# Nanobody mutations at the interface with an RNA 2',3'-cyclic phosphodiesterase

The target was an RNA 2',3'-cyclic phosphodiesterase from Rhodobacterales.

Target sequence: MRAFLAIPVPEQALPGLTALQTPLKAGRPADTFHLTLAFLGDLSTRQLDDLHAELETVAVRPFDLHLAGLDTFGGTDPTVLYIRAAGDGLQDLHKAIRRAIRNAGIDLPHSRFIPHVTLARFNRLTSEDATRLGRYLEAHGDAALFPFRVDGFALFRSDLHREGARHELLASYP

Starting nanobody, numbered sequentially along the chain: QVQLQESGGGLVQAGGSLRLSCAASGSGSNFHFMGWYRQAPGKQREFVAISNKDEAQYAGSVKGRFTISRDNAKNTVYLQMNSLEPEDTAVYYCNVRRGLDQYWGQGTQVTVSA

Predicted structure:
């Protein structure tokens, strides 16, 4: 079972994110929004049960999450358009989650935590679409959205189907 | 360097009104958001109100009683506080944001007596 941990975006924040997607005339816009805290890969039922028990012990101190500044992953061949995220307490939450994962006996590769919310994905841009993305970033790259309160996180199942990933909520913490 | 000058705090009886102001100065005074937070003794700092250039959002506990406004030419944000209650007693902090950078004022005391 493919799984990941994320902060889900609340309903009141969706209009701002959707409005940023509308002028983008390239790629595949994200259907749902979240800030990924950890990709877990394929986990057995036992690993999920052990992880769930550890995650129940994570204390979440509420904080405001701020979304500002657009950027891309993928260098000269962009694969993801995202908005940058920050919050007082976000790094502490990420560290607590990584500790819970280790305590559950799950060994993840070390990776840099770059907090973000994905707006769109690309699969090999044409020259025309790369130009459209460039113009979009010139027009919208310094965007800033209203912050929202984070008081928890969630475990999701990711089902890879023919037409893309489907996310199922497995548990919320607390 | 951004500097924030807060004013307008004080002592008021329940049912009264106060208007807080916060003027931002210094290089790069073009802010996406300006707003107010408050902290009562022994409690965590909590959100009160925030505004971009067009819209505002409020904490549920102050909605309908408090109004945030901005004078963008002066880089100044205001908080009009009406129908004040003793539970509104706190240090009120100005917060301004440019992108993910944020700046805090030193705070101004608001005390609402019964």
């Amino acid at each position: 079972m493919r799984a990941f941990l994320a902060i889900p975006v609340p309903e009141q924040a969706l209009p701002g994110l959707t409005a940023l997607q509308t002028p983008l005339k390239a790629g595949r816009p994200a259907d749902t929004f979240h800030l990924t805290l950890a990709f877990l890969g394929d986990l057995s039922t036992r690993q999920l049960d052990d992880l769930h028990a550890e995650l129940e012990t994570v204390a979440v101190r509420p904080f405001d999450l701020h979304l500002a500044g657009l950027d891309t992953f993928g260098g000269t061949d962009p694969t993801v358009l995202y908005i940058r995220a920050a919050g007082d307490g976000l790094q502490d939450l990420h560290k607590a989650i990584r500790r819970a994962i280790r305590n559950a006996g799950i060994d993840l590769p070390h990776s840099r935590f770059i907090p973000h919310v994905t707006l769109a994905r690309f699969n090999r841009l044409t020259s025309e679409d790369a130009t459209r993305l460039g113009r979009y970033l010139e027009a919208h790259g310094d965007a800033a959205l209203f912050p929202f309160r984070v008081d928890g996180f969630a475990l999701f199942r990711s089902d890879l189907h023919r037409e893309g990933a489907r996310h199922e909520l497995l548990a919320s913490y607390p | 360097q951004v500097q924030l000058q807060e004013s307008g705090g004080g002592l008021v009886q329940a049912g009264g009104s106060l208007r807080l102001s916060c003027a931002a100065s210094g290089s790069g005074s073009n802010f996406h958001f300006m707003g107010w937070y408050r902290q009562a003794p022994g409690k965590q700092r909590e959100f009160v109100a925030i505004s971009n250039k067009d819209e505002a959002q409020y904490a549920g506990s102050v909605k309908g009683r408090f109004t945030i406004s901005r004078d963008n030419a002066k880089n100044t944000v205001y908080l009009q506080m009406n129908s004040l209650e003793p539970e509104d007693t706190a240090v009120y902090y100005c917060n301004v944001r440019r992108g993910l950078d944020q700046y805090w004022g030193q705070g101004t005391q608001v005390t609402v007596s019964a």

All structures and binding effects here were computed rather than measured, so they may be mistaken.

## CDR1 and the target's Asp142 loop

In round 1, the nanobody mutation His32Asn was predicted to be neutral. His32, in CDR1, had hydrogen-bonded to the backbone of target Asp142 and rested against Ala144. The smaller asparagine kept the Ala144 contact but lost the hydrogen bond, at no evident cost in this setting. The starting nanobody remained the best design so far.

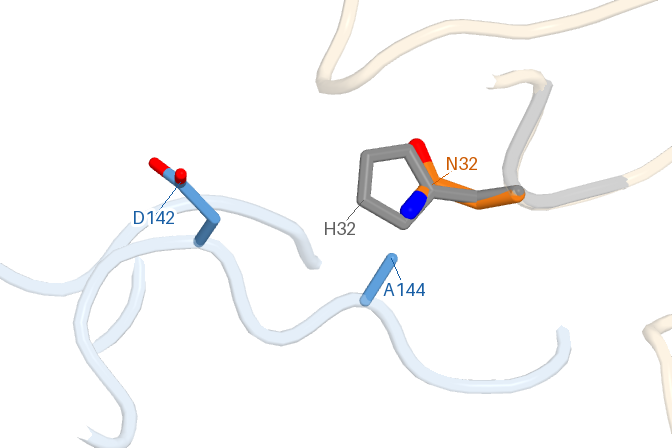
His32Asn beside target Asp142 and Ala144, with the old side chain in gray, the new one in orange and target residues in blue. Dashes in these pictures mark polar contacts in a single prediction; the text counts only contacts that most of the models share.

## The CDR3 tip and the target's strands

Round 2 tried Leu100Arg, and computed binding went down sharply. Leu100, in CDR3, had lain against target strand residues His66, Ala68, Arg84, Ala85 and Ala86. With arginine, the nanobody could not be placed reliably. A long, positive side chain probably suited neither the small alanines nor the like charge of Arg84, and leucine stayed.

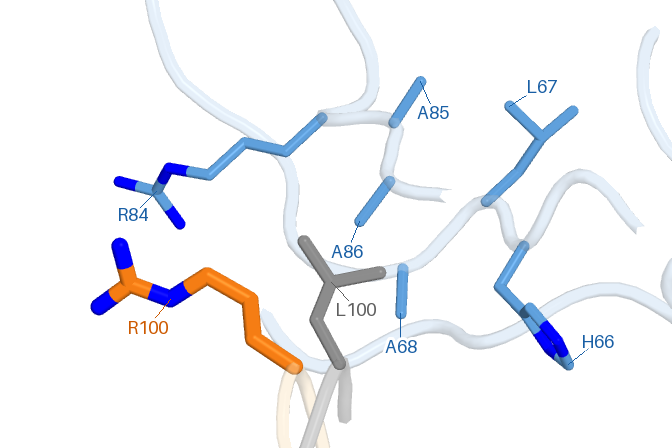
Leu100Arg laid onto the earlier design's pose, near target His66, Ala68, Arg84 and Ala86.

Leu100His, in round 3, also gave a much poorer predicted binder and was dropped. No dependable pose emerged to replace leucine's contacts. Histidine is uncharged much of the time, so the patch seemed to object to more than charge, perhaps to the flat, polar ring.

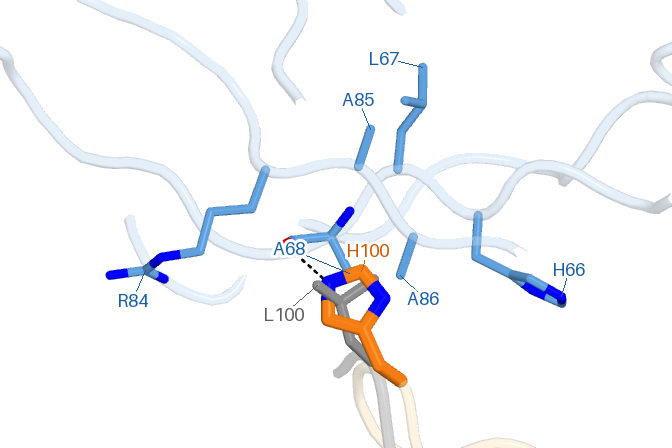
Leu100His among target His66, Ala68, Arg84 and Ala86.

## CDR2 around target Phe146

Round 4's Glu55Met was computed to be strongly unfavorable. Glu55, in CDR2, had leaned on target Phe146, and the methionine variant had no trustworthy pose. Methionine ordinarily pairs well with aromatic rings, so that contact did not explain the result. Glutamate's charge may have mattered, and it was retained.

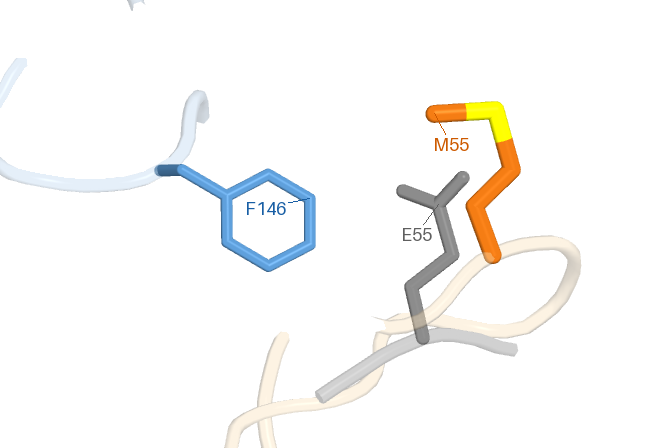
Glu55Met next to target Phe146.

## CDR1 positions 29 and 32

With Ser29Leu in round 5, computed binding went up. Neither serine nor leucine at this CDR1 position touched the target consistently, leaving the gain unexplained by contacts. An effect on the loop's shape was one possibility. The Leu29 variant became the best design so far.

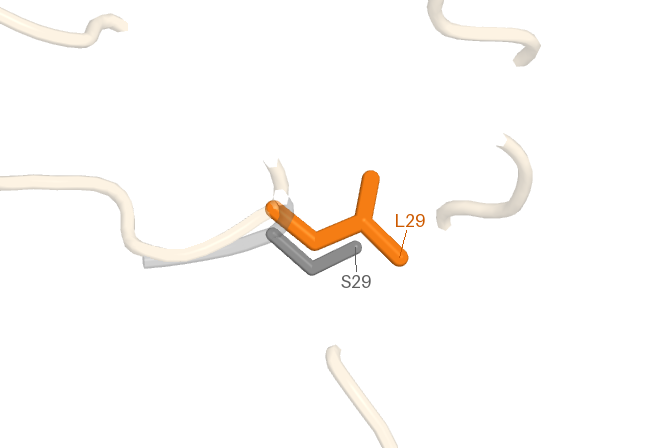
Ser29Leu, with no target residue close enough to be drawn.

Round 6 repeated His32Asn, now alongside Leu29, and it was predicted to be deleterious. As before, asparagine still met target Ala144 but gave up the hydrogen bond to the Asp142 backbone. The same local change had been neutral in round 1, so the value of that bond may have depended on the rest of CDR1. His32 was kept.

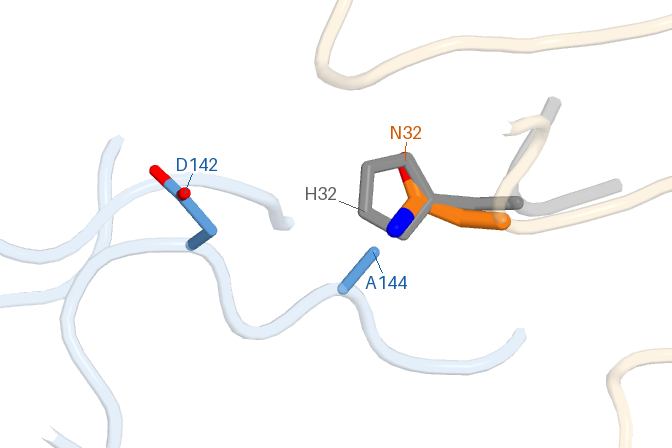
His32Asn near target Asp142 and Ala144.

## Position 100 on the strands

In round 7, Leu100Pro was computed to be highly unfavorable and was discarded. Leucine had spanned the target patch around His66 and Ala86, whereas the proline variant's placement was uncertain. Proline has less reach and restricts the backbone, either of which could have disturbed the CDR3 tip.

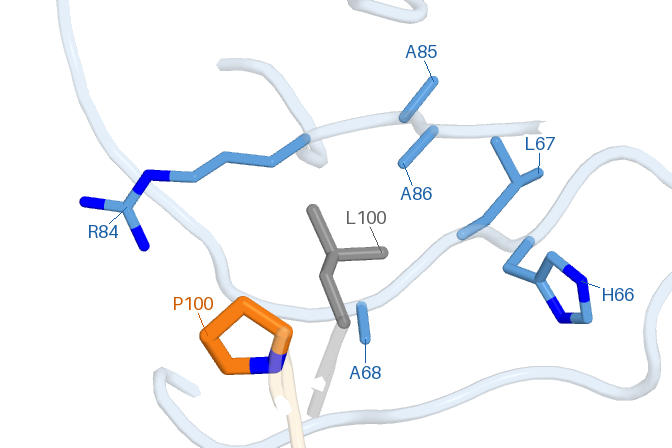
Leu100Pro laid onto the earlier design's pose, facing target His66, Ala68, Arg84 and Ala86.

## CDR2 beside target Phe146 and Pro147

Ile50Tyr, in round 8, left computed binding essentially unchanged. Isoleucine had sat against target Phe146 and Pro147, and tyrosine did likewise. There was apparently room for an aromatic ring, but it reached no new partner. The best design so far kept Ile50.

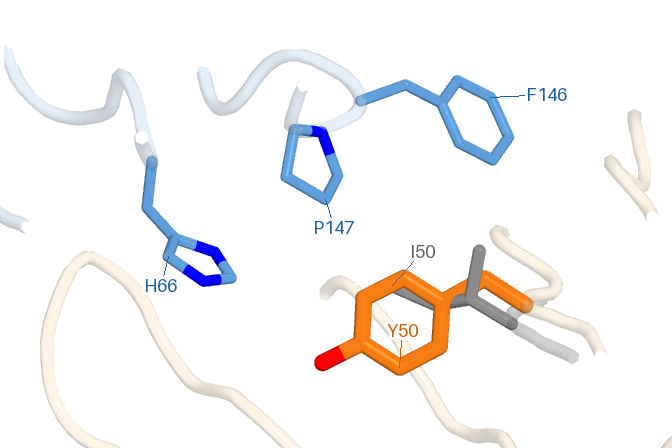
Ile50Tyr with target His66, Phe146 and Pro147.

Round 9 introduced Gln57Ile, which made a poorer predicted binder. Both side chains touched target Phe146, so the contacts offered no clear cause. As at position 55, a more hydrophobic neighbor for that ring was no improvement, and Gln57 stayed.

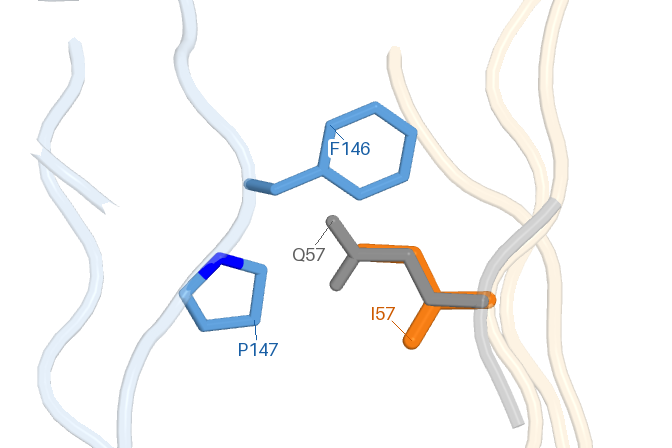
Gln57Ile beside target Phe146 and Pro147.

## CDR3 positions 100 and 102

Computed binding fell steeply with Leu100Met in round 10. Methionine reached the same target residues as leucine: His66, Ala68, Arg84, Ala85 and Ala86. The list of partners therefore did not account for the drop. Leucine's branched end may have fitted more snugly than a flexible, unbranched chain, and it was retained.

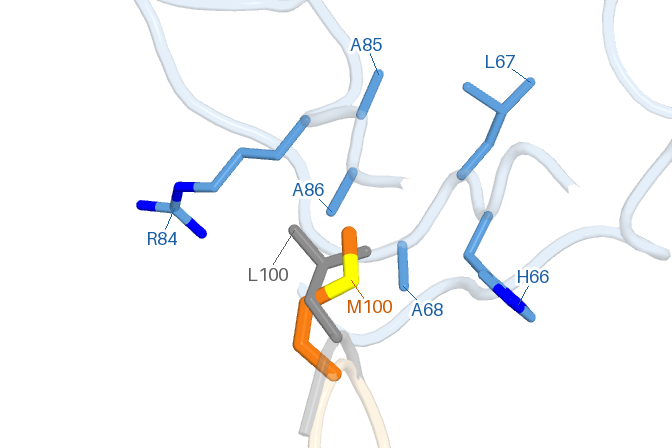
Leu100Met against target His66, Ala68, Arg84 and Ala86.

Round 11's Gln102Glu was predicted to be beneficial. Gln102, in CDR3, had only grazed target Asp88, and glutamate found no lasting partner at this stage. The swap added a negative charge with little change in size, which hinted at an electrostatic effect, although no contact demonstrated one. Glu102 joined Leu29 in the best design so far.

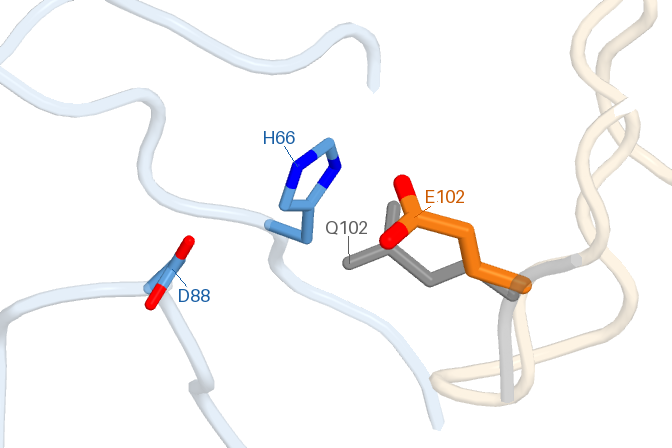
Gln102Glu near target His66 and Asp88.

In round 12, Leu100Ile yielded a far poorer predicted binder and was set aside. Leucine's contacts with the target strands gave way to an unresolved binding mode. Isoleucine has the same size and similar hydrophobicity but branches closer to the backbone. Together with the other replacements, this suggested that the site depended on leucine's particular shape.

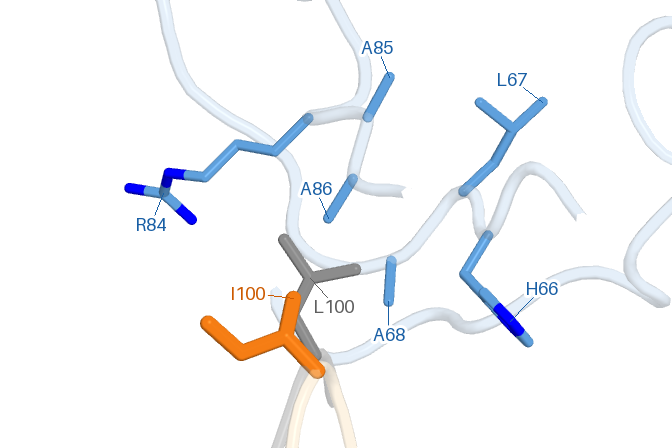
Leu100Ile near target His66, Ala68, Arg84 and Ala86.

## The target loop from Asp142 to Phe146

Asn52Arg, tested in round 13, was predicted to be strongly deleterious. Asn52, in CDR2, had contacted target Phe146. Arginine preserved that contact and added a hydrogen bond to the Ala144 backbone. The extra bond evidently did not compensate for some other cost, possibly that of accommodating a large, charged group, so Asn52 remained.

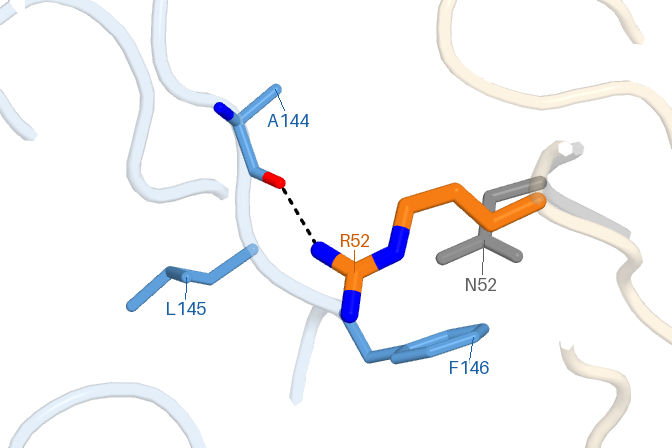
Asn52Arg alongside target Ala144, Leu145 and Phe146.

For His32Tyr in round 14, computed binding went down a long way. By then, His32 hydrogen-bonded to both the backbone and the side chain of target Asp142 while touching Ala144. The tyrosine variant could not be positioned with confidence. Its larger ring probably could not reproduce histidine's bonding geometry, which the shorter asparagine had also failed to do. His32 was left in place.

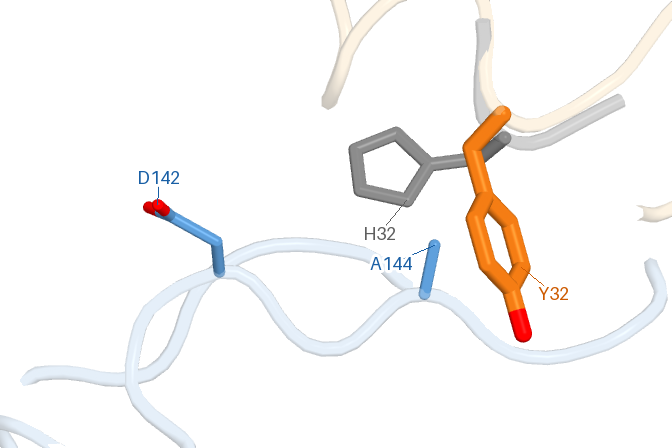
His32Tyr near target Asp142 and Ala144.

## CDR3 beside target His66

Round 15 brought Arg97Leu, which was computed to be favorable and was adopted. Arg97 had lain against target His66 and hydrogen-bonded to it. Leucine lost that bond, kept the packing and also reached Pro147. Elsewhere, nanobody Leu100 gained contact with target Leu67, while His32 lost its bond to the Asp142 side chain but kept the backbone one. A compact nonpolar group between the His66 and Pro147 rings was plausibly worth more than the lost bonds.

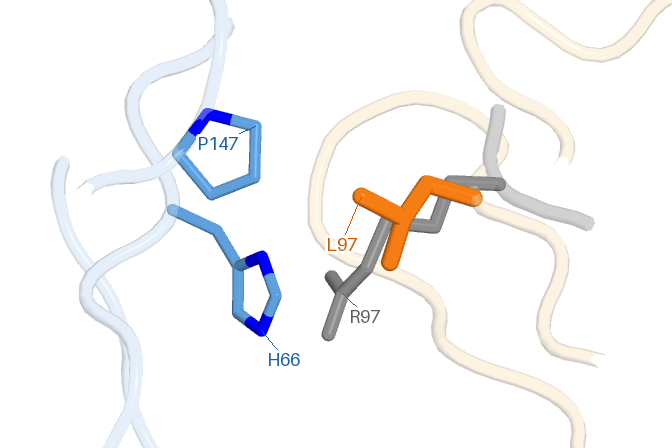
Arg97Leu with target His66 and Pro147.

## The resulting interface

The best design overall carried Ser29Leu/Arg97Leu/Gln102Glu and was a much better predicted binder than the start. In its confidently modelled complex, Glu102 hydrogen-bonded to target His66, the former partner of Arg97.

Final nanobody: QVQLQESGGGLVQAGGSLRLSCAASGSGLNFHFMGWYRQAPGKQREFVAISNKDEAQYAGSVKGRFTISRDNAKNTVYLQMNSLEPEDTAVYYCNVLRGLDEYWGQGTQVTVSA

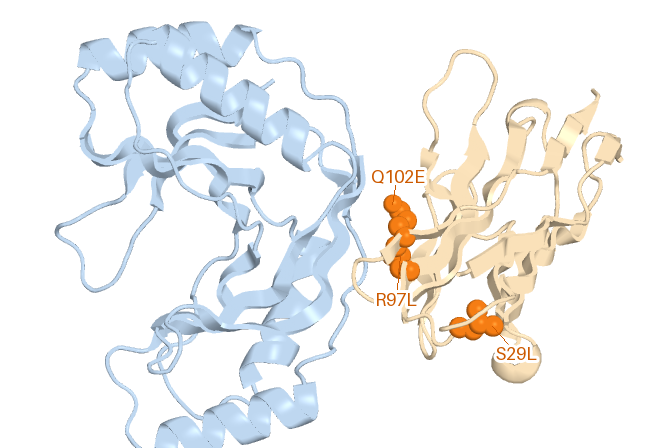
The final complex, with the target in pale blue, the nanobody in pale orange and side chains that differ from the start as orange spheres.

## What the predictions favor against this target

On the target's strands, the predictions favored leucine at nanobody position 100, covering His66 to Ala68 and Arg84 to Ala86. Even methionine and isoleucine were poor substitutes. Target His66 was best served by nonpolar Leu97, with Glu102 as a hydrogen-bond partner. Framework Tyr37 bonded to and packed against target Asp64, though it was never varied.

Along the target's loop, the predictions favored His32 for the Asp142 backbone, next to the untested Phe33, which covered Ala144 to Phe146. Around target Phe146, nanobody position 50 accepted isoleucine or tyrosine, while polar Asn52, Glu55 and Gln57 each outperformed the one alternative tried. Leu29 helped without steady target contact.

The changes to avoid, on these predictions, were replacing Leu100 or His32, putting arginine at position 52, and making positions 55 or 57 hydrophobic simply because they bordered a phenylalanine.